User: The target is HypA, a hydrogenase maturation factor from Halobacteria. Its sequence, possibly just one domain of the protein, is: MHELSIASRLVDRALSAADEHDADDVEALAIDVGRAAHVNPDQLQFCLETAVDETIAADATIDIETVSPRARCDCGWDGEPDRLEETIAYAPDVRCPDCGKRAELVAGRECRLRSIEIPDANATEASS

The starting minibinder is: MELSLSEMKELLKKMLKKAKERAKNSEDEELIRIMFEILEGEEPDYEAFEYIFRKVYNIMKKA

Computed backbone of the complex, before any changes:
Amino acid sequence: MHELSIASRLVDRALSAADEHDADDVEALAIDVGRAAHVNPDQLQFCLETAVDETIAADATIDIETVSPRARCDCGWDGEPDRLEETIAYAPDVRCPDCGKRAELVAGRECRLRSIEIPDANATEASS
Amino acid sequence: MELSLSEMKELLKKMLKKAKERAKNSEDEELIRIMFEILEGEEPDYEAFEYIFRKVYNIMKKA
Repeated sequence: MHELSIASRLVDRALSAADEHDADDVEALAIDVGRAAHVNPDQLQFCLETAVDETIAADATIDIETVSPRARCDCGWDGEPDRLEETIAYAPDVRCPDCGKRAELVAGRECRLRSIEIPDANATEASS
Repeated sequence: MELSLSEMKELLKKMLKKAKERAKNSEDEELIRIMFEILEGEEPDYEAFEYIFRKVYNIMKKA
């Protein structure tokens, strides 16, 4: 049910964004899936395809891209942590490679709507 | 933010409808019919919804 809830939320955001632009059609959804989000991208795709049915995004292309995790340490290190996928299930304990202290995961745990594509809004806006 | 039971039911109905359109064998068609009955039955819980989601995803993955 995790992927279904995420998909519903992302589509709601896409429809809200389209409404803010007075669009009546959505041509594409661009989705970022963090590698540390515990989300199966294939299942998310399936859920998104269902969630867009009977909306203005029903015919949209759904483009999912995985996002590499990013971590930051108090020592000043900022980068991609090693082997995050292998440690997520047990203890997502991210260690700084420079100082060995715990680093804070600042990206890669999320699924987000990166953008939507709508038809040429100039044609629609020019007629208003 | 988790979906309500009502929202999950509606999305799972959409999934079963799509699976029914794409099912290619009688075994999957029968399973879809049973899952519709479970979904429309007396107040299915999250366990029932998870069961339906896994089955319909596996049917759709094959199709």

Where does it sit?

Model: The site spans the target's N-terminal M1, a helical stretch including L4, S5 and S8, a second from D42 to A51, and the loop residue D53. The binder meets it with its N-terminal loop and helices 1 and 3. All structures and changes in binding described here are computed, not measured.

User: After M8L/K18A/F53T, does the binder hold the target more or less avidly?

Model: Far less avidly, the prediction says, and no reliable complex emerges. In helix 1, binder M8 rests on target M1 and binder K18 forms a salt bridge with target D53. In helix 3, binder F53 covers target M1, F46 and C47. The edits remove a charge and an aromatic ring together, so the cause cannot be singled out. The start remains the working design.

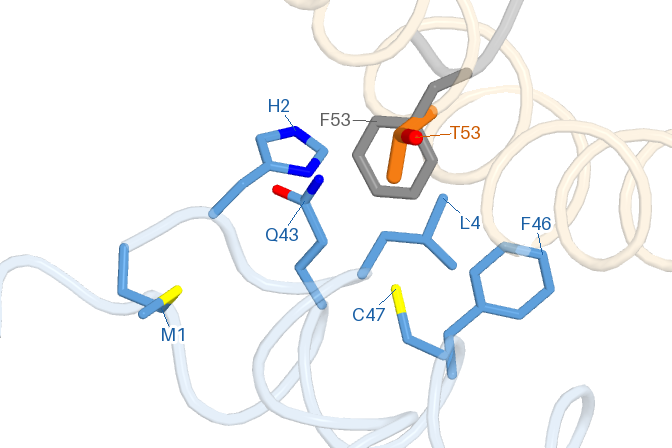
F53T near target M1, L4, F46 and C47, with the old side chain gray, the new one orange and target residues blue. Dashes in these pictures mark polar contacts in a single prediction; some don't hold up in repeat predictions, and the text doesn't count them.

User: Does the K14R/A23V/R54E candidate show enhanced affinity?

Model: Yes, predicted affinity is enhanced, and it becomes the working design. In helix 1, the new R14 stays against target T50 but lacks the lysine's hydrogen bond to the target's D53 backbone. Binder position 23, in a loop, has no lasting contact either way, while the new E54 in helix 3 just reaches target Q43. Binder Y57 gains target D42, and binder L11 loses target A51. These mixed shifts do not clearly explain the gain.

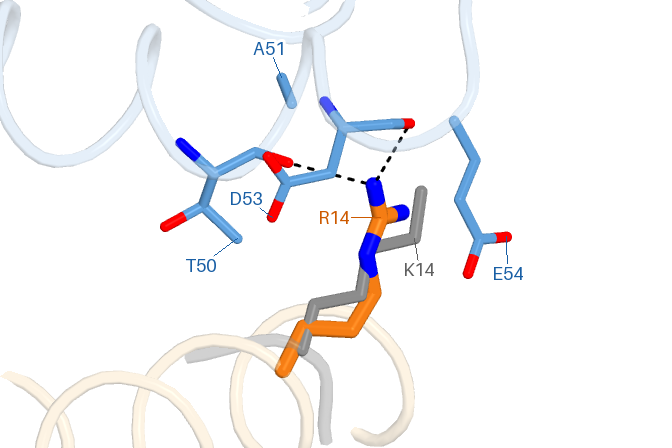
K14R beside target T50, A51 and D53.

User: What would F49L/F53W/M60L do to complex formation?

Model: It is predicted to be strongly disfavoured, with no dependable binding arrangement. All three edits lie in helix 3, where binder F49 contacts target M1, binder F53 sits among target M1, Q43, F46 and C47, and binder M60 meets target F46. The replacements are hydrophobic too, which suggests that shape matters here. Tryptophan may be too bulky, though it is not tested alone.

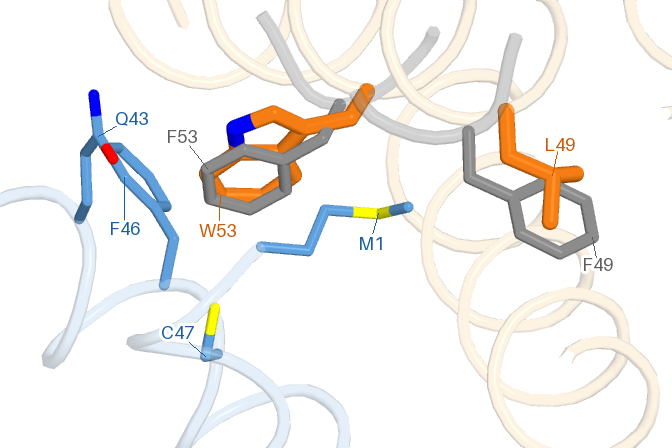
F53W and F49L with target M1, Q43, F46 and C47.

User: Is binding more or less avid after L11F/M15L/F49Y?

Model: More avid in the model, so these edits join the working design. In helix 1, binder L11 contacts only target L4, whereas phenylalanine also reaches target C47, T50 and A51. The new L15 keeps target F46 and T50 but gives up C47, and the new Y49 stays on target M1. Binder Y46 also gains a hydrogen bond to the target's M1 backbone, and binder F53 reaches target L4. The ring at 11 plausibly fills space between the target helices, but the credit belongs to the set.

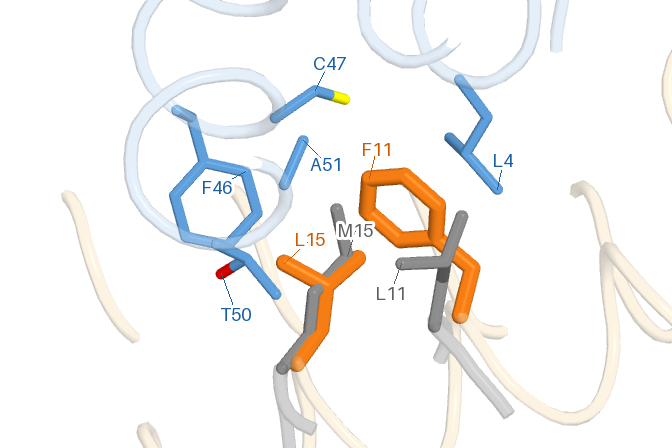
L11F and M15L against target L4, F46, C47, T50 and A51.

User: Does M1T/L12Y/L15H enhance affinity over the working design?

Model: No, predicted affinity is greatly diminished, and the binder has no convincing placement. Its own M1, in the opening loop, only grazes target S5. In helix 1, binder L12 lies against target M1 and L4, and binder L15 against target F46 and T50. Putting more polar rings in place of both leucines may spoil that largely hydrophobic fit.

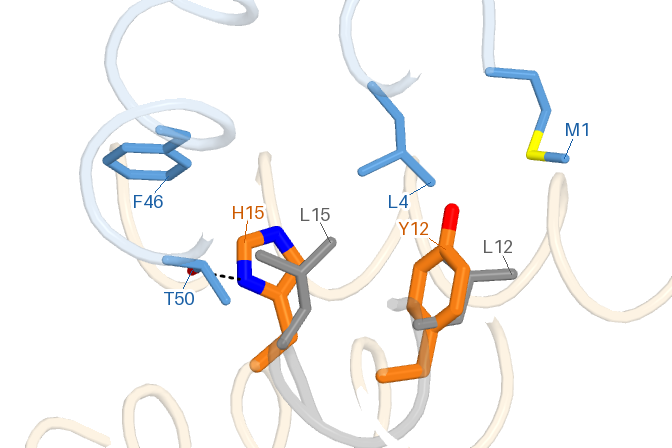
L15H and L12Y near target M1, L4, F46 and T50.

User: How does M1I/K18R/Y46W affect complex formation?

Model: It is expected to be heavily disfavoured. The new I1 brushes target S5 and R9. Arginine at 18 keeps the salt bridge to target D53 and lies against target E49 and T50, but loses the hydrogen bond to the E49 backbone. In helix 3, binder Y46 packs against target M1 and hydrogen-bonds to its backbone, while tryptophan hardly reaches it. That loss may contribute, and new contacts from binder M8 to target L4 and binder R14 to the target's A51 backbone do not rescue the candidate.

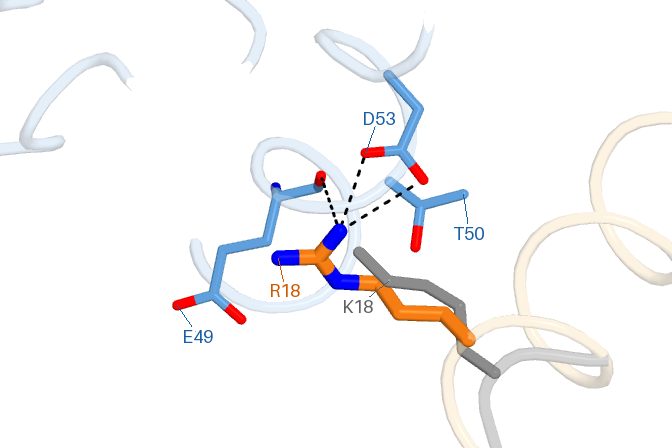
K18R beside target E49, T50 and D53.

User: Does L12V/K18S/K61R make binding more or less avid?

Model: Much less avid, by prediction, with no well-defined complex. Valine shortens the binder side chain that meets target M1 and L4. Serine lacks the length and charge with which binder K18 engages target E49, T50 and D53. Binder K61, in helix 3, has no regular contact to lose, so the two shortenings are the likelier causes.

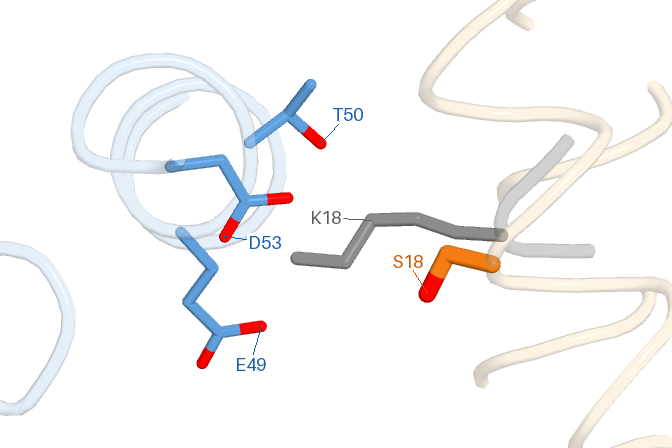
K18S near target E49, T50 and D53.

User: Is affinity enhanced with F11L/Y49L/E54R?

Model: No, computed affinity is sharply diminished, and the binder's position becomes uncertain. The edits remove the binder's ring on target L4, C47, T50 and A51, its ring on target M1, and the glutamate that now hydrogen-bonds to target Q43. The start accommodates both L11 and R54, so suspicion falls on Y49L or on the combination.

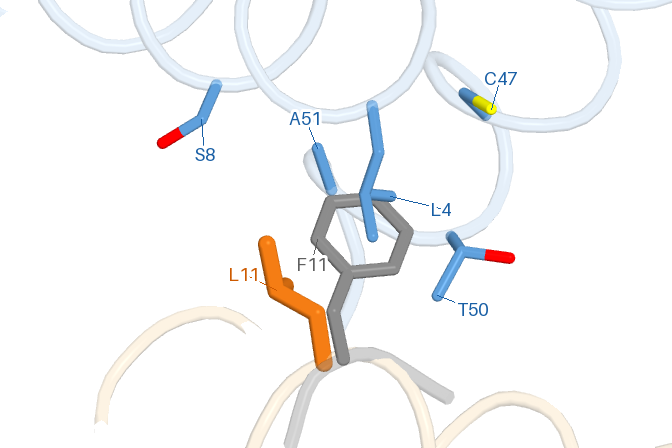
F11L among target L4, C47, T50 and A51.

User: What is the effect of F53P on complex formation?

Model: It is predicted to be strongly disfavoured, leaving no credible complex. Binder F53 bridges both parts of the site, touching target M1, L4, Q43, F46 and C47. Proline cannot cover that surface and, lacking a backbone NH, may also distort helix 3.

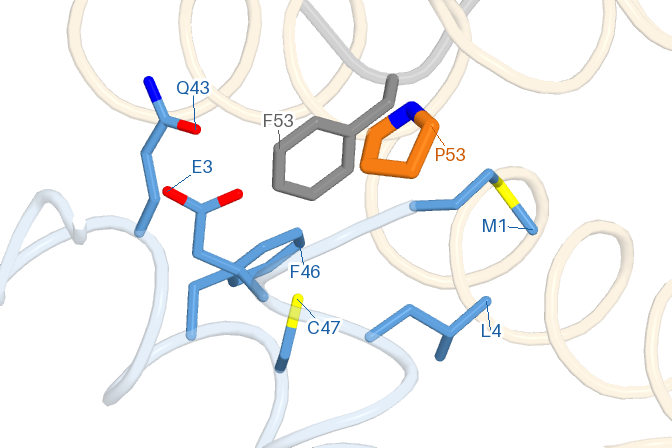
F53P near target M1, L4, Q43, F46 and C47.

User: And after F53D, is binding more or less avid?

Model: Far less avid, the model suggests, again without a trustworthy placement. Aspartate puts a small, charged group where the ring meets a mostly nonpolar patch. Both single edits here remove the ring, which points to its packing as a main support of the interface.

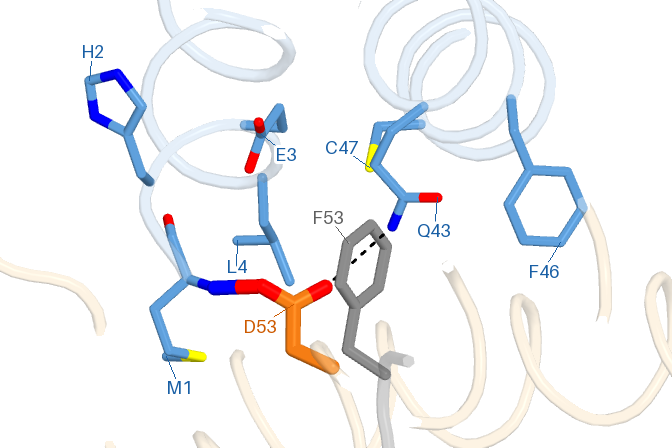
F53D near target M1, L4, Q43, F46 and C47.

User: Does K18D/E50K/Y57I show enhanced affinity?

Model: No, expected affinity is much diminished. The new D18 hydrogen-bonds to target T50, but like charges now face each other in place of the salt bridge to target D53. In helix 3, position 50 skims target M1 either way, and the new I57 keeps target Q43 and F46 but loses D42. Binder L15 and F53 both lose target F46, and binder L3 loses target S8. Binder R22 picks up target F46 and a salt bridge to target E49, yet repulsion and disturbed packing probably outweigh such gains.

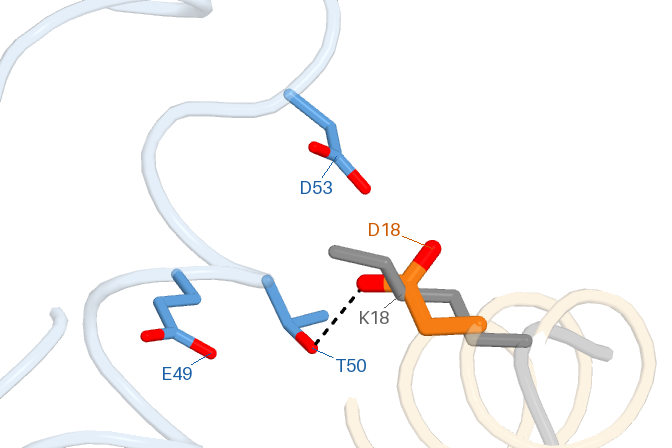
K18D beside target E49, T50 and D53.

User: How does complex formation fare with E2R/L12F/Y49I?

Model: It is heavily disfavoured in the prediction, which finds no reliable arrangement. Binder E2, in the opening loop, only brushes target S5. Binder L12 and Y49 both press on target M1, with L12 also on target L4. Enlarging one and stripping the ring from the other may ruin the fit around the target's N-terminus.

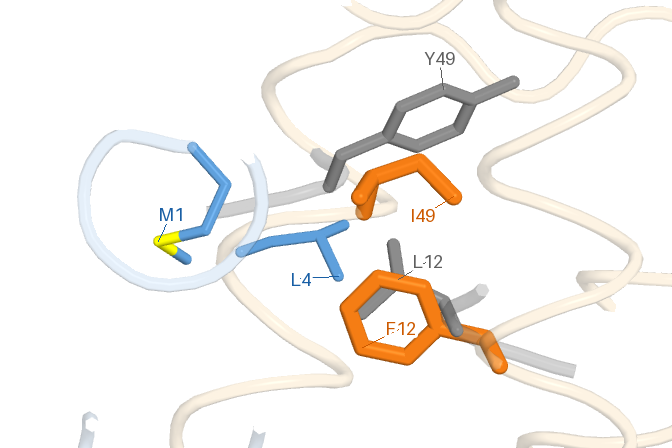
L12F and Y49I near target M1 and L4.

User: After M60A, does the binder bind more or less avidly?

Model: More avidly, according to the model, and this becomes the working design. Alanine, late in helix 3, still contacts target F46 as methionine does, while binder L3 loses target S8. The contacts do not explain the gain. Perhaps a small, helix-favouring residue supplies enough packing without a flexible side chain to immobilise.

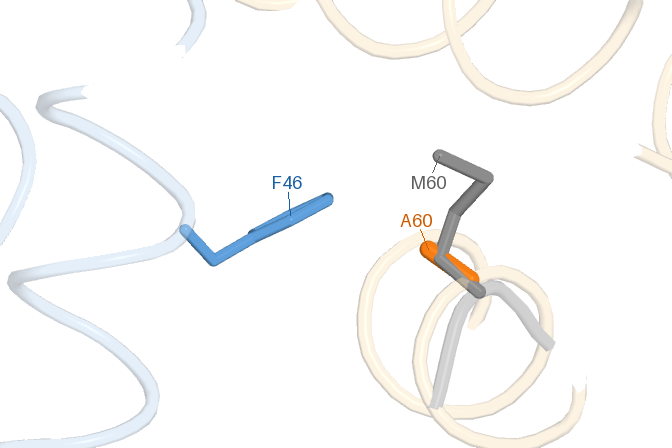
M60A beside target F46.

User: Does M1N/S6A/K18R enhance affinity?

Model: No, predicted affinity is comparable, so the working design stands. The new N1 grazes target S5 like the methionine, and binder position 6, in helix 1, stays off the target. The new R18 lies against target E49 and T50 without the backbone hydrogen bond or the salt bridge to target D53. Neither bond seems indispensable in this candidate.

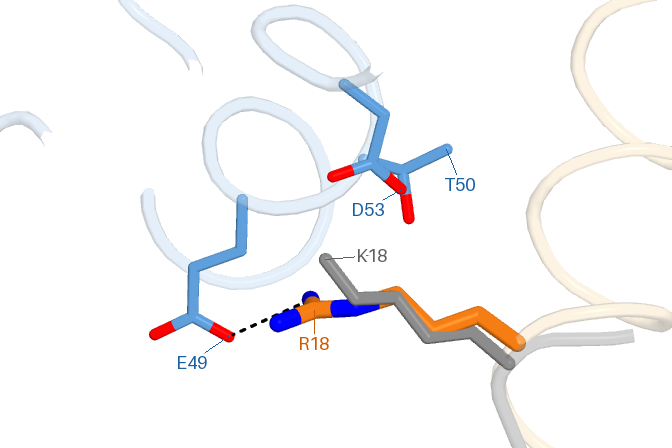
K18R alongside target E49, T50 and D53.

User: What does E2P/L5F/P44E do to complex formation?

Model: It is predicted to leave it about unaffected, and the edits are not kept. Binder E2 now hydrogen-bonds to target S5, which proline merely skims. Binder positions 5, in helix 1, and 44, in a loop, make no persistent contact before or after. That hydrogen bond at the edge probably adds little.

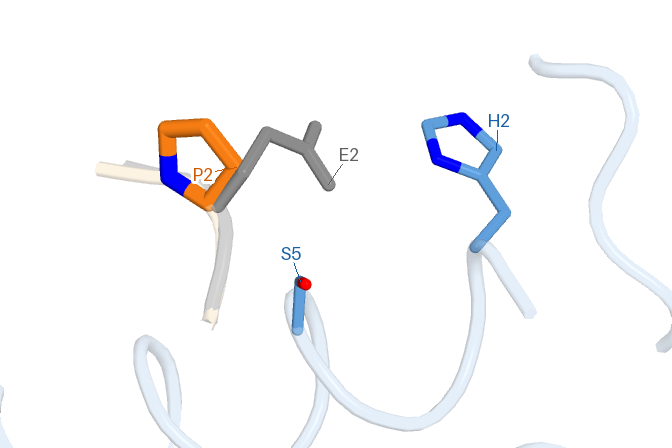
E2P near target H2 and S5.

User: Is binding more or less avid after L3Q/R14Q/E50L?

Model: Much less avid in the prediction, with no clear placement. Binder L3, in the opening loop, rests on target L4 and S5, with a backbone hydrogen bond to S5. Binder R14 lies along target T50 and hydrogen-bonds to its backbone, while binder E50 scarcely meets target M1. Losing the leucine's nonpolar surface or the arginine's reach could be responsible.

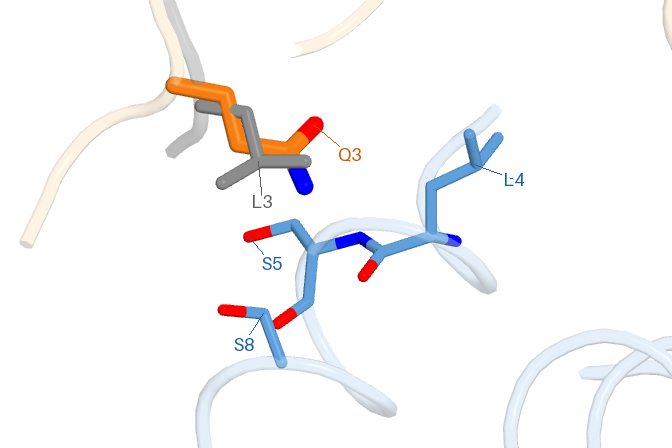
L3Q near target L4, S5 and S8.

User: Does K18R alone enhance affinity?

Model: No, modelled affinity is comparable, and lysine stays. Arginine keeps the salt bridge to target D53 and contact with target T50, exchanging the hydrogen bond to the target's E49 backbone for packing. Binder L3 regains target S8. Either long, positive side chain appears to suit this acidic edge. That points to M1I or Y46W in the earlier M1I/K18R/Y46W loss, although that candidate lacks M60A.

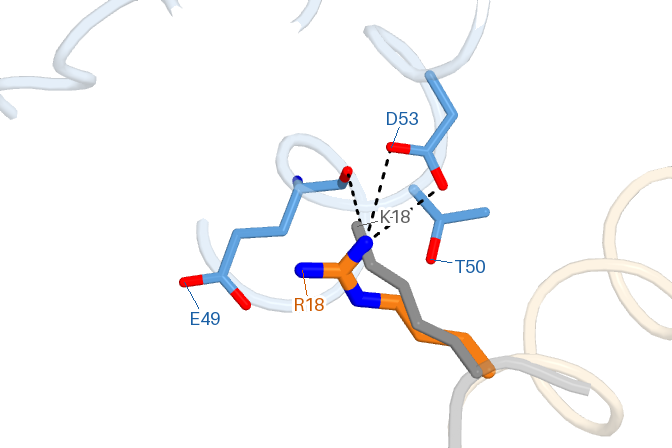
K18R with target E49, T50 and D53.

User: Which design is best overall?

Model: The one carrying L11F/K14R/M15L/A23V/F49Y/R54E/M60A, predicted to bind far better than the start, with a confidently modelled interface.

Its sequence is: MELSLSEMKEFLKRLLKKAKERVKNSEDEELIRIMFEILEGEEPDYEAYEYIFEKVYNIAKKA

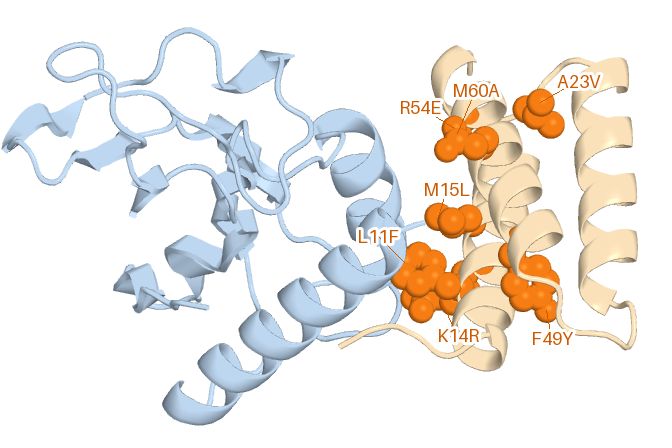
The final complex, with the target pale blue, the binder pale orange and side chains that differ from the start as orange spheres.

User: What does this target want from a binder?

Model: The predictions favour hydrophobic cover over target M1, L4, F46, C47 and T50. The clearest evidence is for phenylalanine at binder 53, which spans both parts of the site, and for alanine over methionine at binder 60, beside target F46.

Grouped edits less directly support binder F11 between the target helices, leucines at 3, 12 and 15, and aromatic rings at 46, 49 and 57. At the rim, the favoured design has binder R14 on target T50, binder E54 by target Q43, and lysine at binder 18 facing target D53, where arginine does about as well.

The predictions argue against proline or aspartate at binder 53. They also caution, through combined edits only, against short or acidic residues at binder 18, resizing binder L12, removing the ring at binder 49, and making the hydrophobic contacts polar.